Stepwise mutation of a minibinder against an Alteromonadales excisionase

The target is an excisionase from Alteromonadales, or possibly one domain of it.

Target sequence: MKNTPFKADSRLIQLGWVHPRVIEALKGLTSDQLSTRRKSGKFVEGKHWMKDPMGTVMWNFENLDAWIEGVE

Starting binder sequence: SVEETIDELARIVREIYRDAGAREHSDEDVYNYAKRIIETALIYFGLPNLEKEVLLALEDTAEDDPNLREAFKRKRDELRRFLRRVRRENQ

The two are predicted to dock like this:
Amino acid sequence: MKNTPFKADSRLIQLGWVHPRVIEALKGLTSDQLSTRRKSGKFVEGKHWMKDPMGTVMWNFENLDAWIEGVE
Amino acid sequence: SVEETIDELARIVREIYRDAGAREHSDEDVYNYAKRIIETALIYFGLPNLEKEVLLALEDTAEDDPNLREAFKRKRDELRRFLRRVRRENQ
Repeated sequence: MKNTPFKADSRLIQLGWVHPRVIEALKGLTSDQLSTRRKSGKFVEGKHWMKDPMGTVMWNFENLDAWIEGVE
Repeated sequence: SVEETIDELARIVREIYRDAGAREHSDEDVYNYAKRIIETALIYFGLPNLEKEVLLALEDTAEDDPNLREAFKRKRDELRRFLRRVRRENQ
């Protein structure tokens, strides 16, 4: 293991507030769909999305599931 | 290494934010931002897509901030050269 592969450690995947690219990869909502619905008010700040200290829009994985299922 | 790549992205990100006139962010915040971008790209999209995914992530952050958008544009060529080098050295 002295020559560490160029890989990220995926064993620690705990999905709470995640990057929008993770949402596209795992749920199929594109970054454009996320942005459009955020800006139009269909997604609720503090519930579905929030900004991190650098200004990244982060997404709540479970609450997006609830929205997709029609319960929130 | 992936760690060296994260550190280099963090350095470029700090330059972008300073160039945009943004407030000073802690080393931890800048590192965690860079780490998240690199790891997301590698875990979910793979090394061949590293350049595309990193640039998309930076553009996403800058979407609503004209100063960040312009600062990102000024660093875009440096970012592309860096990320292409990373791919070349690790494929």

Every structure and outcome described here is a computed prediction, not a laboratory measurement.

The first step, I37T+N90V, leaves predicted binding about the same as in the starting design. Binder Ile37, in helix 2, only grazes target His19, while Asn90, in helix 4, rests against target Phe6. Neither replacement keeps a steady contact, and binder Val2 also parts from Phe6, a first suggestion that this aromatic ring contributes little. The starting design is retained.

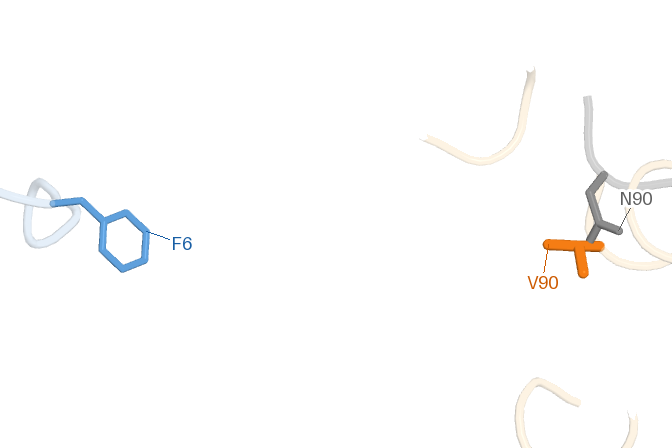
N90V beside target Phe6, with the old side chain in gray, the new one in orange and the target in blue. Each close-up shows one of several predicted models, with close polar atoms joined by dashes; the text follows the consensus of the predictions, so the two can differ.

V13L+T40Q performs on a par with the starting design in silico. In helix 2, binder Thr40 lies against target Arg21 and Val22. The longer glutamine instead hydrogen bonds to the backbone of target Trp17 and His19 and touches Val18 and His19. In helix 1, Leu13 loses the marginal contact of Val13 with target Met54, and binder Tyr17 loses its hydrogen bond to that residue. Gains and losses may cancel, and neither mutation is kept.

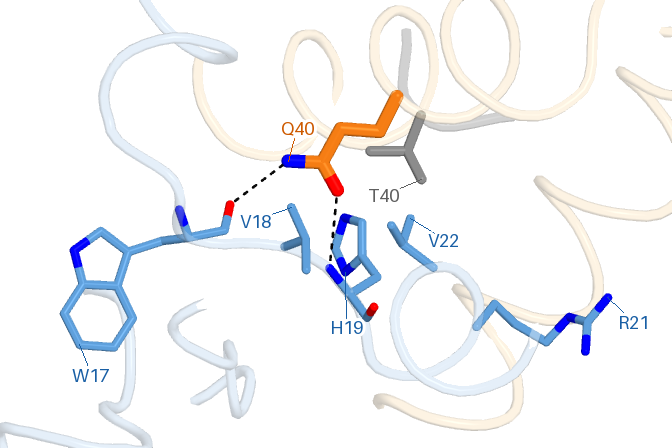
T40Q with target Trp17, Val18, His19, Arg21 and Val22.

Y17F is predicted to impair binding. Binder Tyr17 lies against target Met54 and hydrogen bonds to its backbone. Phenylalanine preserves the packing but has no hydroxyl to make the bond, which probably explains the decline, although binder Thr61 also loses touch with target Gly55. Tyrosine stays.

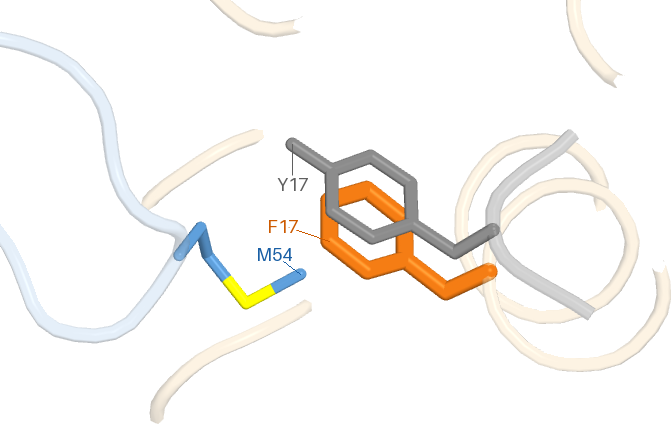
Y17F next to target Met54.

With D29L, the design is expected to be a weaker binder. Leucine at this helix 2 position meets target Pro53 and Met54 just as aspartate does, but binder Arg23 no longer hydrogen bonds to the Pro53 backbone. The aspartate's charge may help hold that arginine in place, a job leucine cannot do. The mutation is dropped.

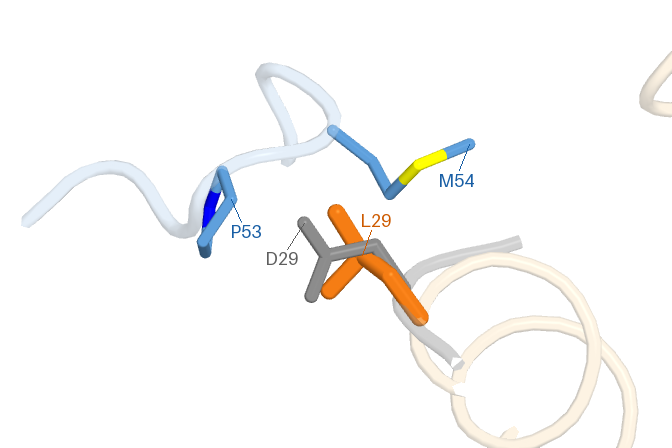
D29L with target Pro53 and Met54.

L42Y+I43V makes little difference to predicted binding. Binder Leu42 touches target Phe6, and its helix 2 neighbor Ile43 touches target Ala8 and Ser10. Neither new side chain holds a steady contact, and binder Val2, Glu39 and Leu47 also release this part of the target. Since so much is lost at no evident cost, the target's N-terminal stretch appears dispensable. The starting design remains the best design so far.

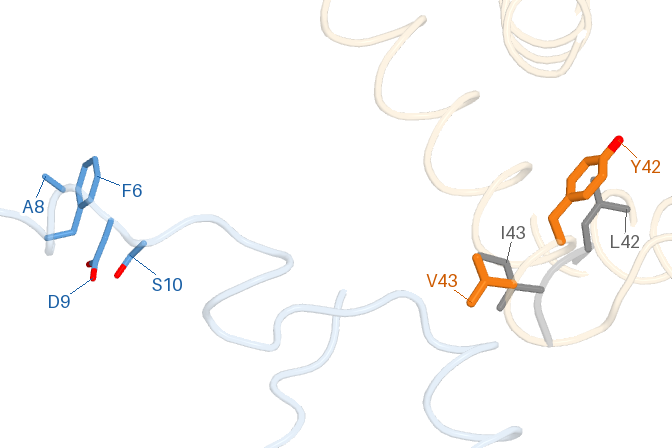
L42Y+I43V with target Phe6, Ala8, Asp9 and Ser10.

N90F underperforms in silico and is set aside. A phenylalanine could in principle stack with target Phe6, which binder Asn90 touches, but the new ring finds no stable partner on the target. Binder Val2 and Leu42 also leave Phe6, and Glu39 leaves target Ala8. Similar losses are tolerated in the preceding step, so they do not readily explain this result.

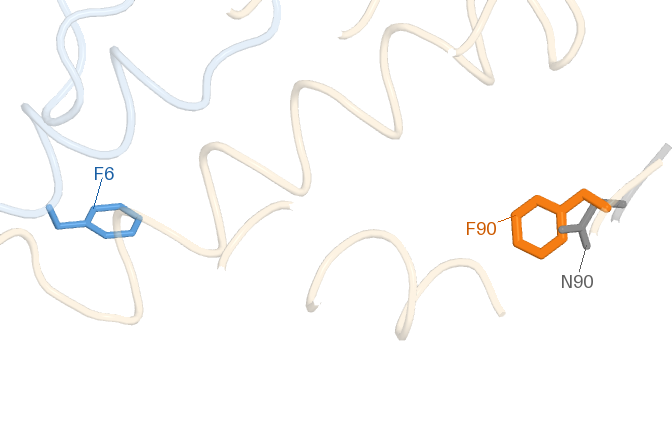
N90F near target Phe6.

The Y44R variant is predicted to bind more weakly. Binder Tyr44, in helix 2, covers a nonpolar patch formed by Val22, Ala25 and Leu26 on a target helix. Arginine abandons the patch for target Leu15, and binder Thr40 loses its contact with Val22. A flexible, charged side chain is probably a poor substitute for a broad ring on this surface, and Tyr44 is retained.

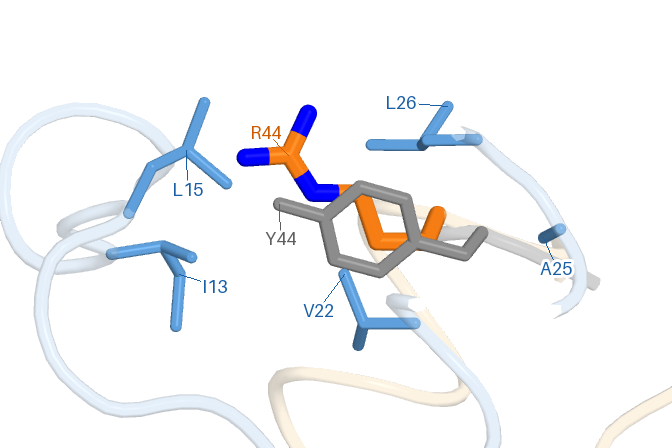
Y44R with target Ile13, Leu15, Val22, Ala25 and Leu26.

L56D+R69Y is predicted to impair binding and is not carried forward. Binder Leu56, in helix 3, brushes target Arg21, yet the aspartate forms no salt bridge with that arginine. Position 69, in helix 4, has no steady target contact before or after. Elsewhere, binder Arg36, Ile43 and Tyr44 lose target His19, Ser10 and Ala25, respectively. The binder may sit differently on the target, but the effect cannot be assigned to either mutation.

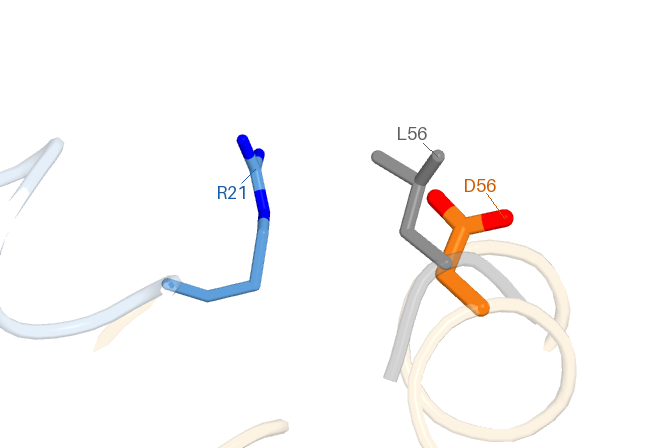
L56D beside target Arg21.

D64A is expected to give a weaker binder. Asp64, in a binder loop, forms salt bridges with Arg38 and Lys39 on a target helix, and alanine removes both. Some packing by binder helix 2 on target His19, Val22 and Ala25 also disappears. The simplest reading is that this basic patch needs an acidic partner, and Asp64 is kept.

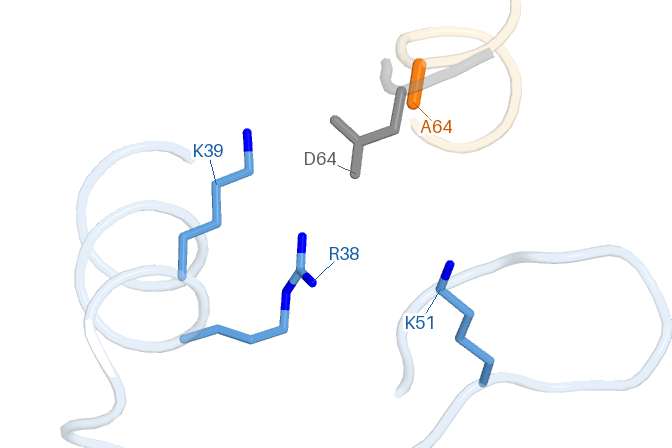
D64A with target Arg38, Lys39 and Lys51.

Predicted binding is essentially unchanged by N90D, which is not adopted. Aspartate gives up the contact of binder Asn90 with target Phe6, and the accompanying losses at target Phe6 and Ala8 match those seen with N90F. Those contacts therefore seem unimportant, and the penalty for phenylalanine presumably has another source.

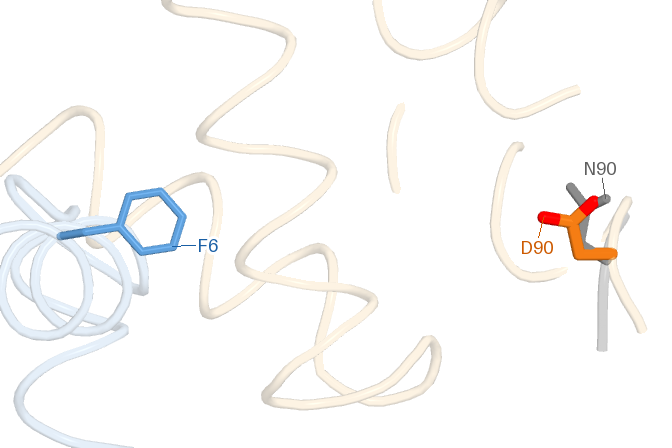
N90D near target Phe6.

I43V+E53D underperforms the starting design in silico. Binder Val43 keeps the isoleucine's contacts with target Ala8 and Ser10 and adds Ile13, while Asp53, in helix 3, keeps the glutamate's salt bridge with target Arg21. Binder Thr40 loses target Val22, but Asp64 gains a salt bridge with target Lys51. These contacts offer no clear reason why the two shorter side chains fare worse. Both mutations are discarded.

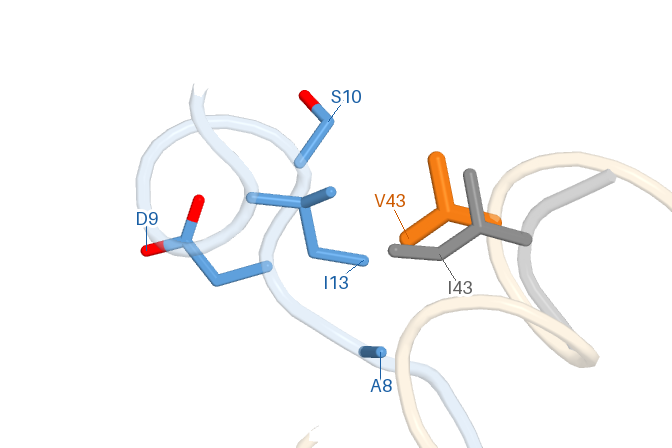
I43V with target Ala8, Asp9, Ser10 and Ile13.

The Y33M+R36K variant is predicted to bind more tightly and becomes the best design so far. Both positions lie in binder helix 2. Met33 rests on target Met54, as the tyrosine does. Arg36 touches target His19 and Met58 and forms a salt bridge with Asp52, whereas Lys36 keeps only Met58. Binder Asp64 gains a salt bridge with target Lys51. A flexible methionine may fit Met54 more closely, but the two mutations are not tested separately. The Asp52 salt bridge, at least, appears not to be required.

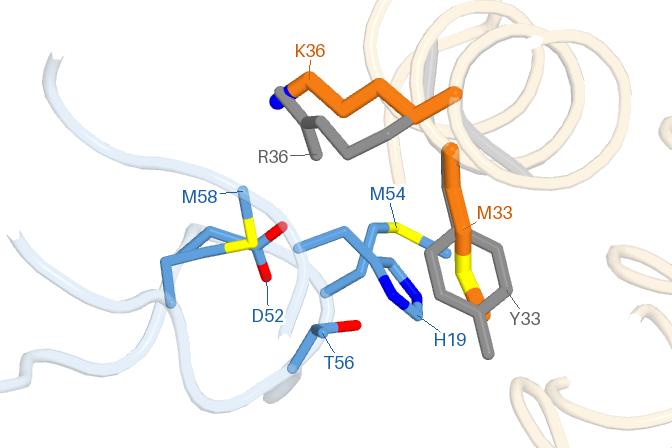
Y33M+R36K with target His19, Asp52, Met54, Thr56 and Met58.

On this new background, Y17F is again predicted to impair binding. The binder's ring still meets target Met54, but the backbone hydrogen bond is gone, and a new contact between binder Tyr44 and target Ile13 does not compensate. The same result in two backgrounds strengthens the case for the hydroxyl, and Tyr17 stays.

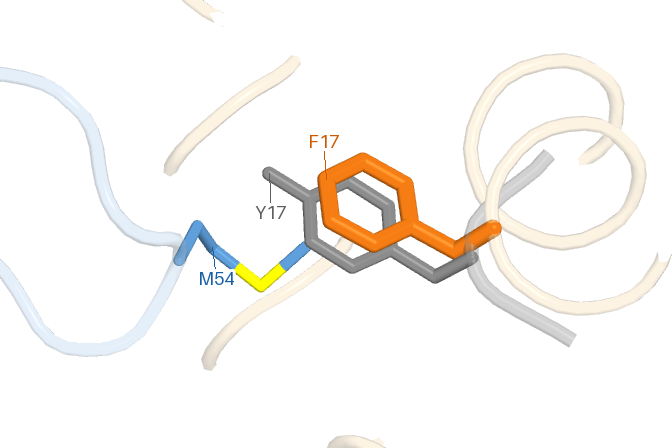
Y17F against target Met54.

T40I outperforms the best design so far in silico and is carried forward with Y33M+R36K. Binder Thr40 contacts target Arg21 and Val22, while isoleucine contacts His19 and Val22. Binder Tyr44 also reaches target Ile13. Isoleucine retains threonine's branched shape but trades the hydroxyl for more hydrocarbon, which plausibly suits the nonpolar Val22 and the face of the His19 ring.

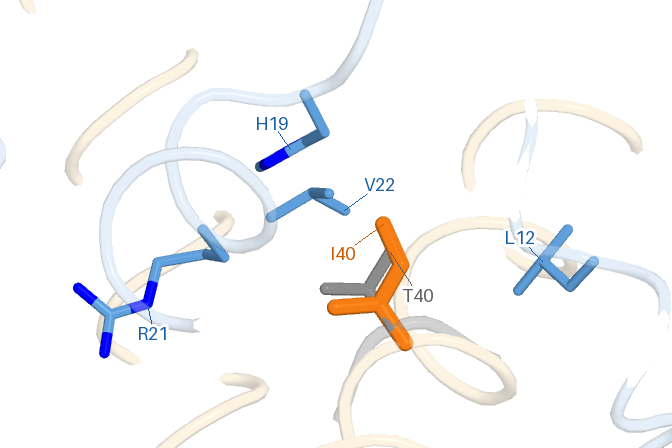
T40I with target Leu12, His19, Arg21 and Val22.

Y44F is predicted to impair binding severely and is rejected. In the best design so far, binder Tyr44 lies across target Ile13, Val22, Ala25 and Leu26. With phenylalanine, the binder cannot be placed reliably on the target, so no new contacts can be read. Only the hydroxyl is removed, which suggests that it matters, although the tyrosine's packing contacts do not reveal why.

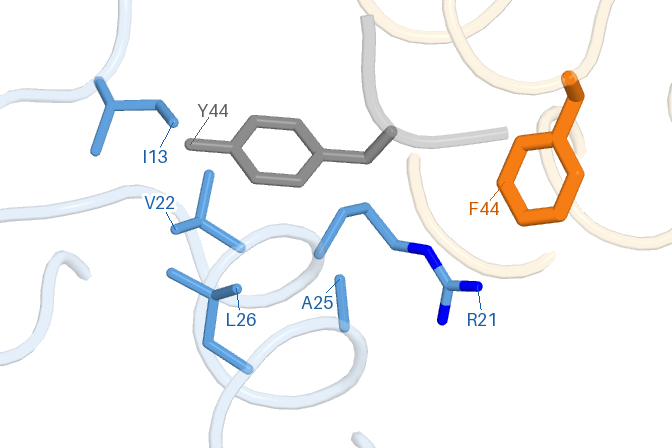
Y44F superimposed on the earlier design's pose, with target Ile13, Arg21, Val22, Ala25 and Leu26.

With I40H, the design is expected to be a much weaker binder. Histidine keeps the isoleucine's contacts with target His19 and Val22 and adds Val18. However, binder Tyr44 loses target Ala25, Asp60 loses a hydrogen bond to target Ser31, and Asp64 loses its salt bridge with target Lys51. Polarity alone is an unlikely cause, since glutamine is tolerated here alongside V13L. The rigid ring may instead push the binder out of register. Ile40 is retained.

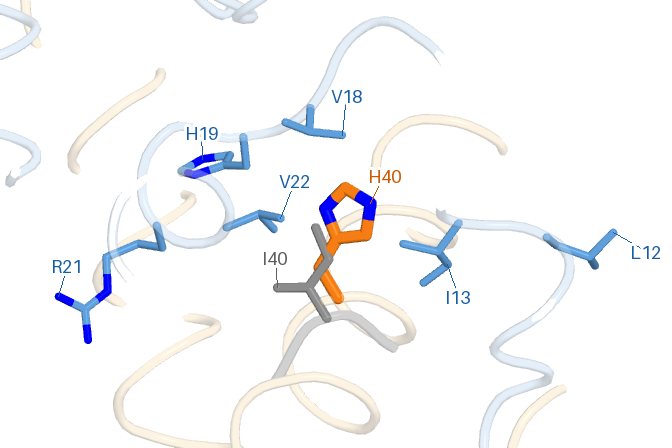
I40H with target Leu12, Ile13, Val18, His19, Arg21 and Val22.

Y44A underperforms in silico by a wide margin and is dropped. As with phenylalanine, no reliable binding arrangement emerges. A methyl group is presumably too small to cover target Ile13, Val22, Ala25 and Leu26, but size cannot be the whole explanation given Y44F. Together with the milder decline for arginine on the starting background, this suggests that the site favors both a ring and a polar tip.

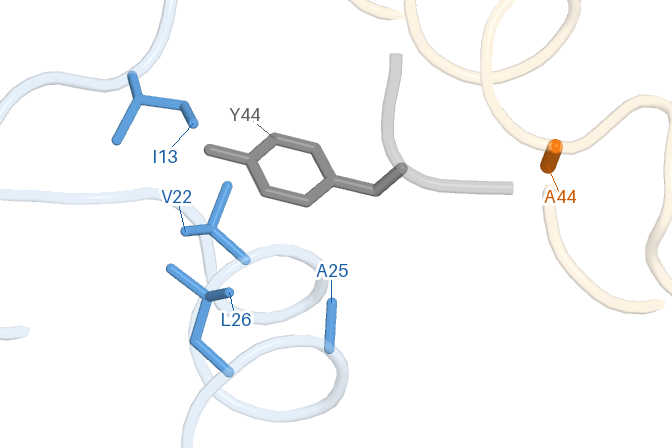
Y44A superimposed on the earlier design's pose, with target Ile13, Val22, Ala25 and Leu26.

R69S is predicted to improve binding and is kept. Neither arginine nor serine at this helix 4 position makes a steady contact with the target. Binder Thr61 gains packing against target Thr56, while binder Asp29, Ile43 and Tyr44 lose target Pro53, Ala8 and Ile13, respectively. The benefit is probably indirect, and the contacts do not account for it.

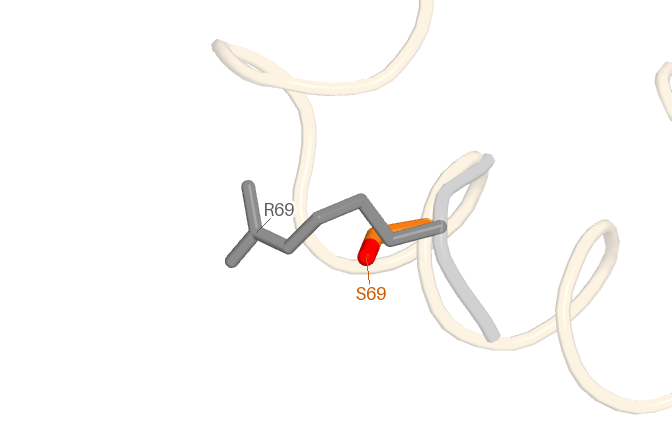
R69S, with no target residue near enough to be drawn.

The best design overall is Y33M+R36K+T40I+R69S. It far outperforms the starting design in silico, and its interface is predicted with confidence.

Final binder sequence: SVEETIDELARIVREIYRDAGAREHSDEDVYNMAKKIIEIALIYFGLPNLEKEVLLALEDTAEDDPNLSEAFKRKRDELRRFLRRVRRENQ

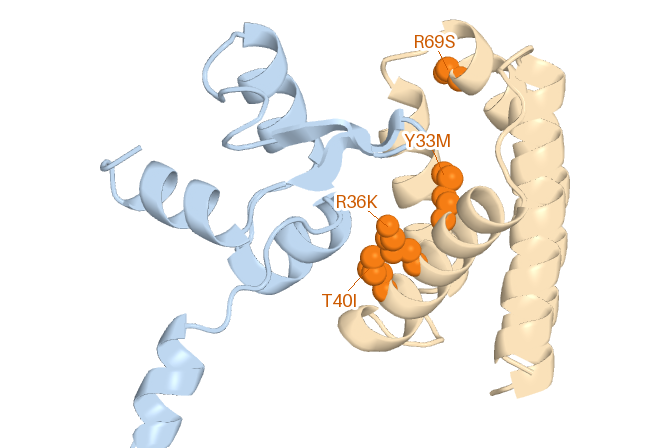
The final complex, with the target in pale blue, the binder in pale orange and the side chains that differ from the start as orange spheres.

Against this target, the predictions favor a binder whose helix 2 covers the surface formed by target His19, Val22, Ala25 and Leu26, with a branched nonpolar isoleucine at position 40 and specifically tyrosine at position 44. Around target Pro53 and Met54, they favor packing combined with hydrogen bonds to the target backbone from binder Tyr17 and Arg23, with Asp29 possibly supporting the arginine. Binder Met33 and Lys36 are favored as a pair. The target's basic residues are met by acidic side chains: binder Asp64 pairs with target Arg38, Lys39 and Lys51, while Glu63 and Glu53, whose individual contributions are untested, pair with target Lys39 and Arg21, respectively. Away from the interface, serine is preferred to arginine at binder position 69.

The predictions disfavor removing the hydroxyl of binder Tyr17 or Tyr44, placing alanine or arginine at position 44 or histidine at position 40, and replacing Asp29 with leucine or Asp64 with alanine. L56D+R69Y and I43V+E53D are also unfavorable as pairs. Contacts with target Phe6, Ala8 and Ser10 can be lost with little predicted cost.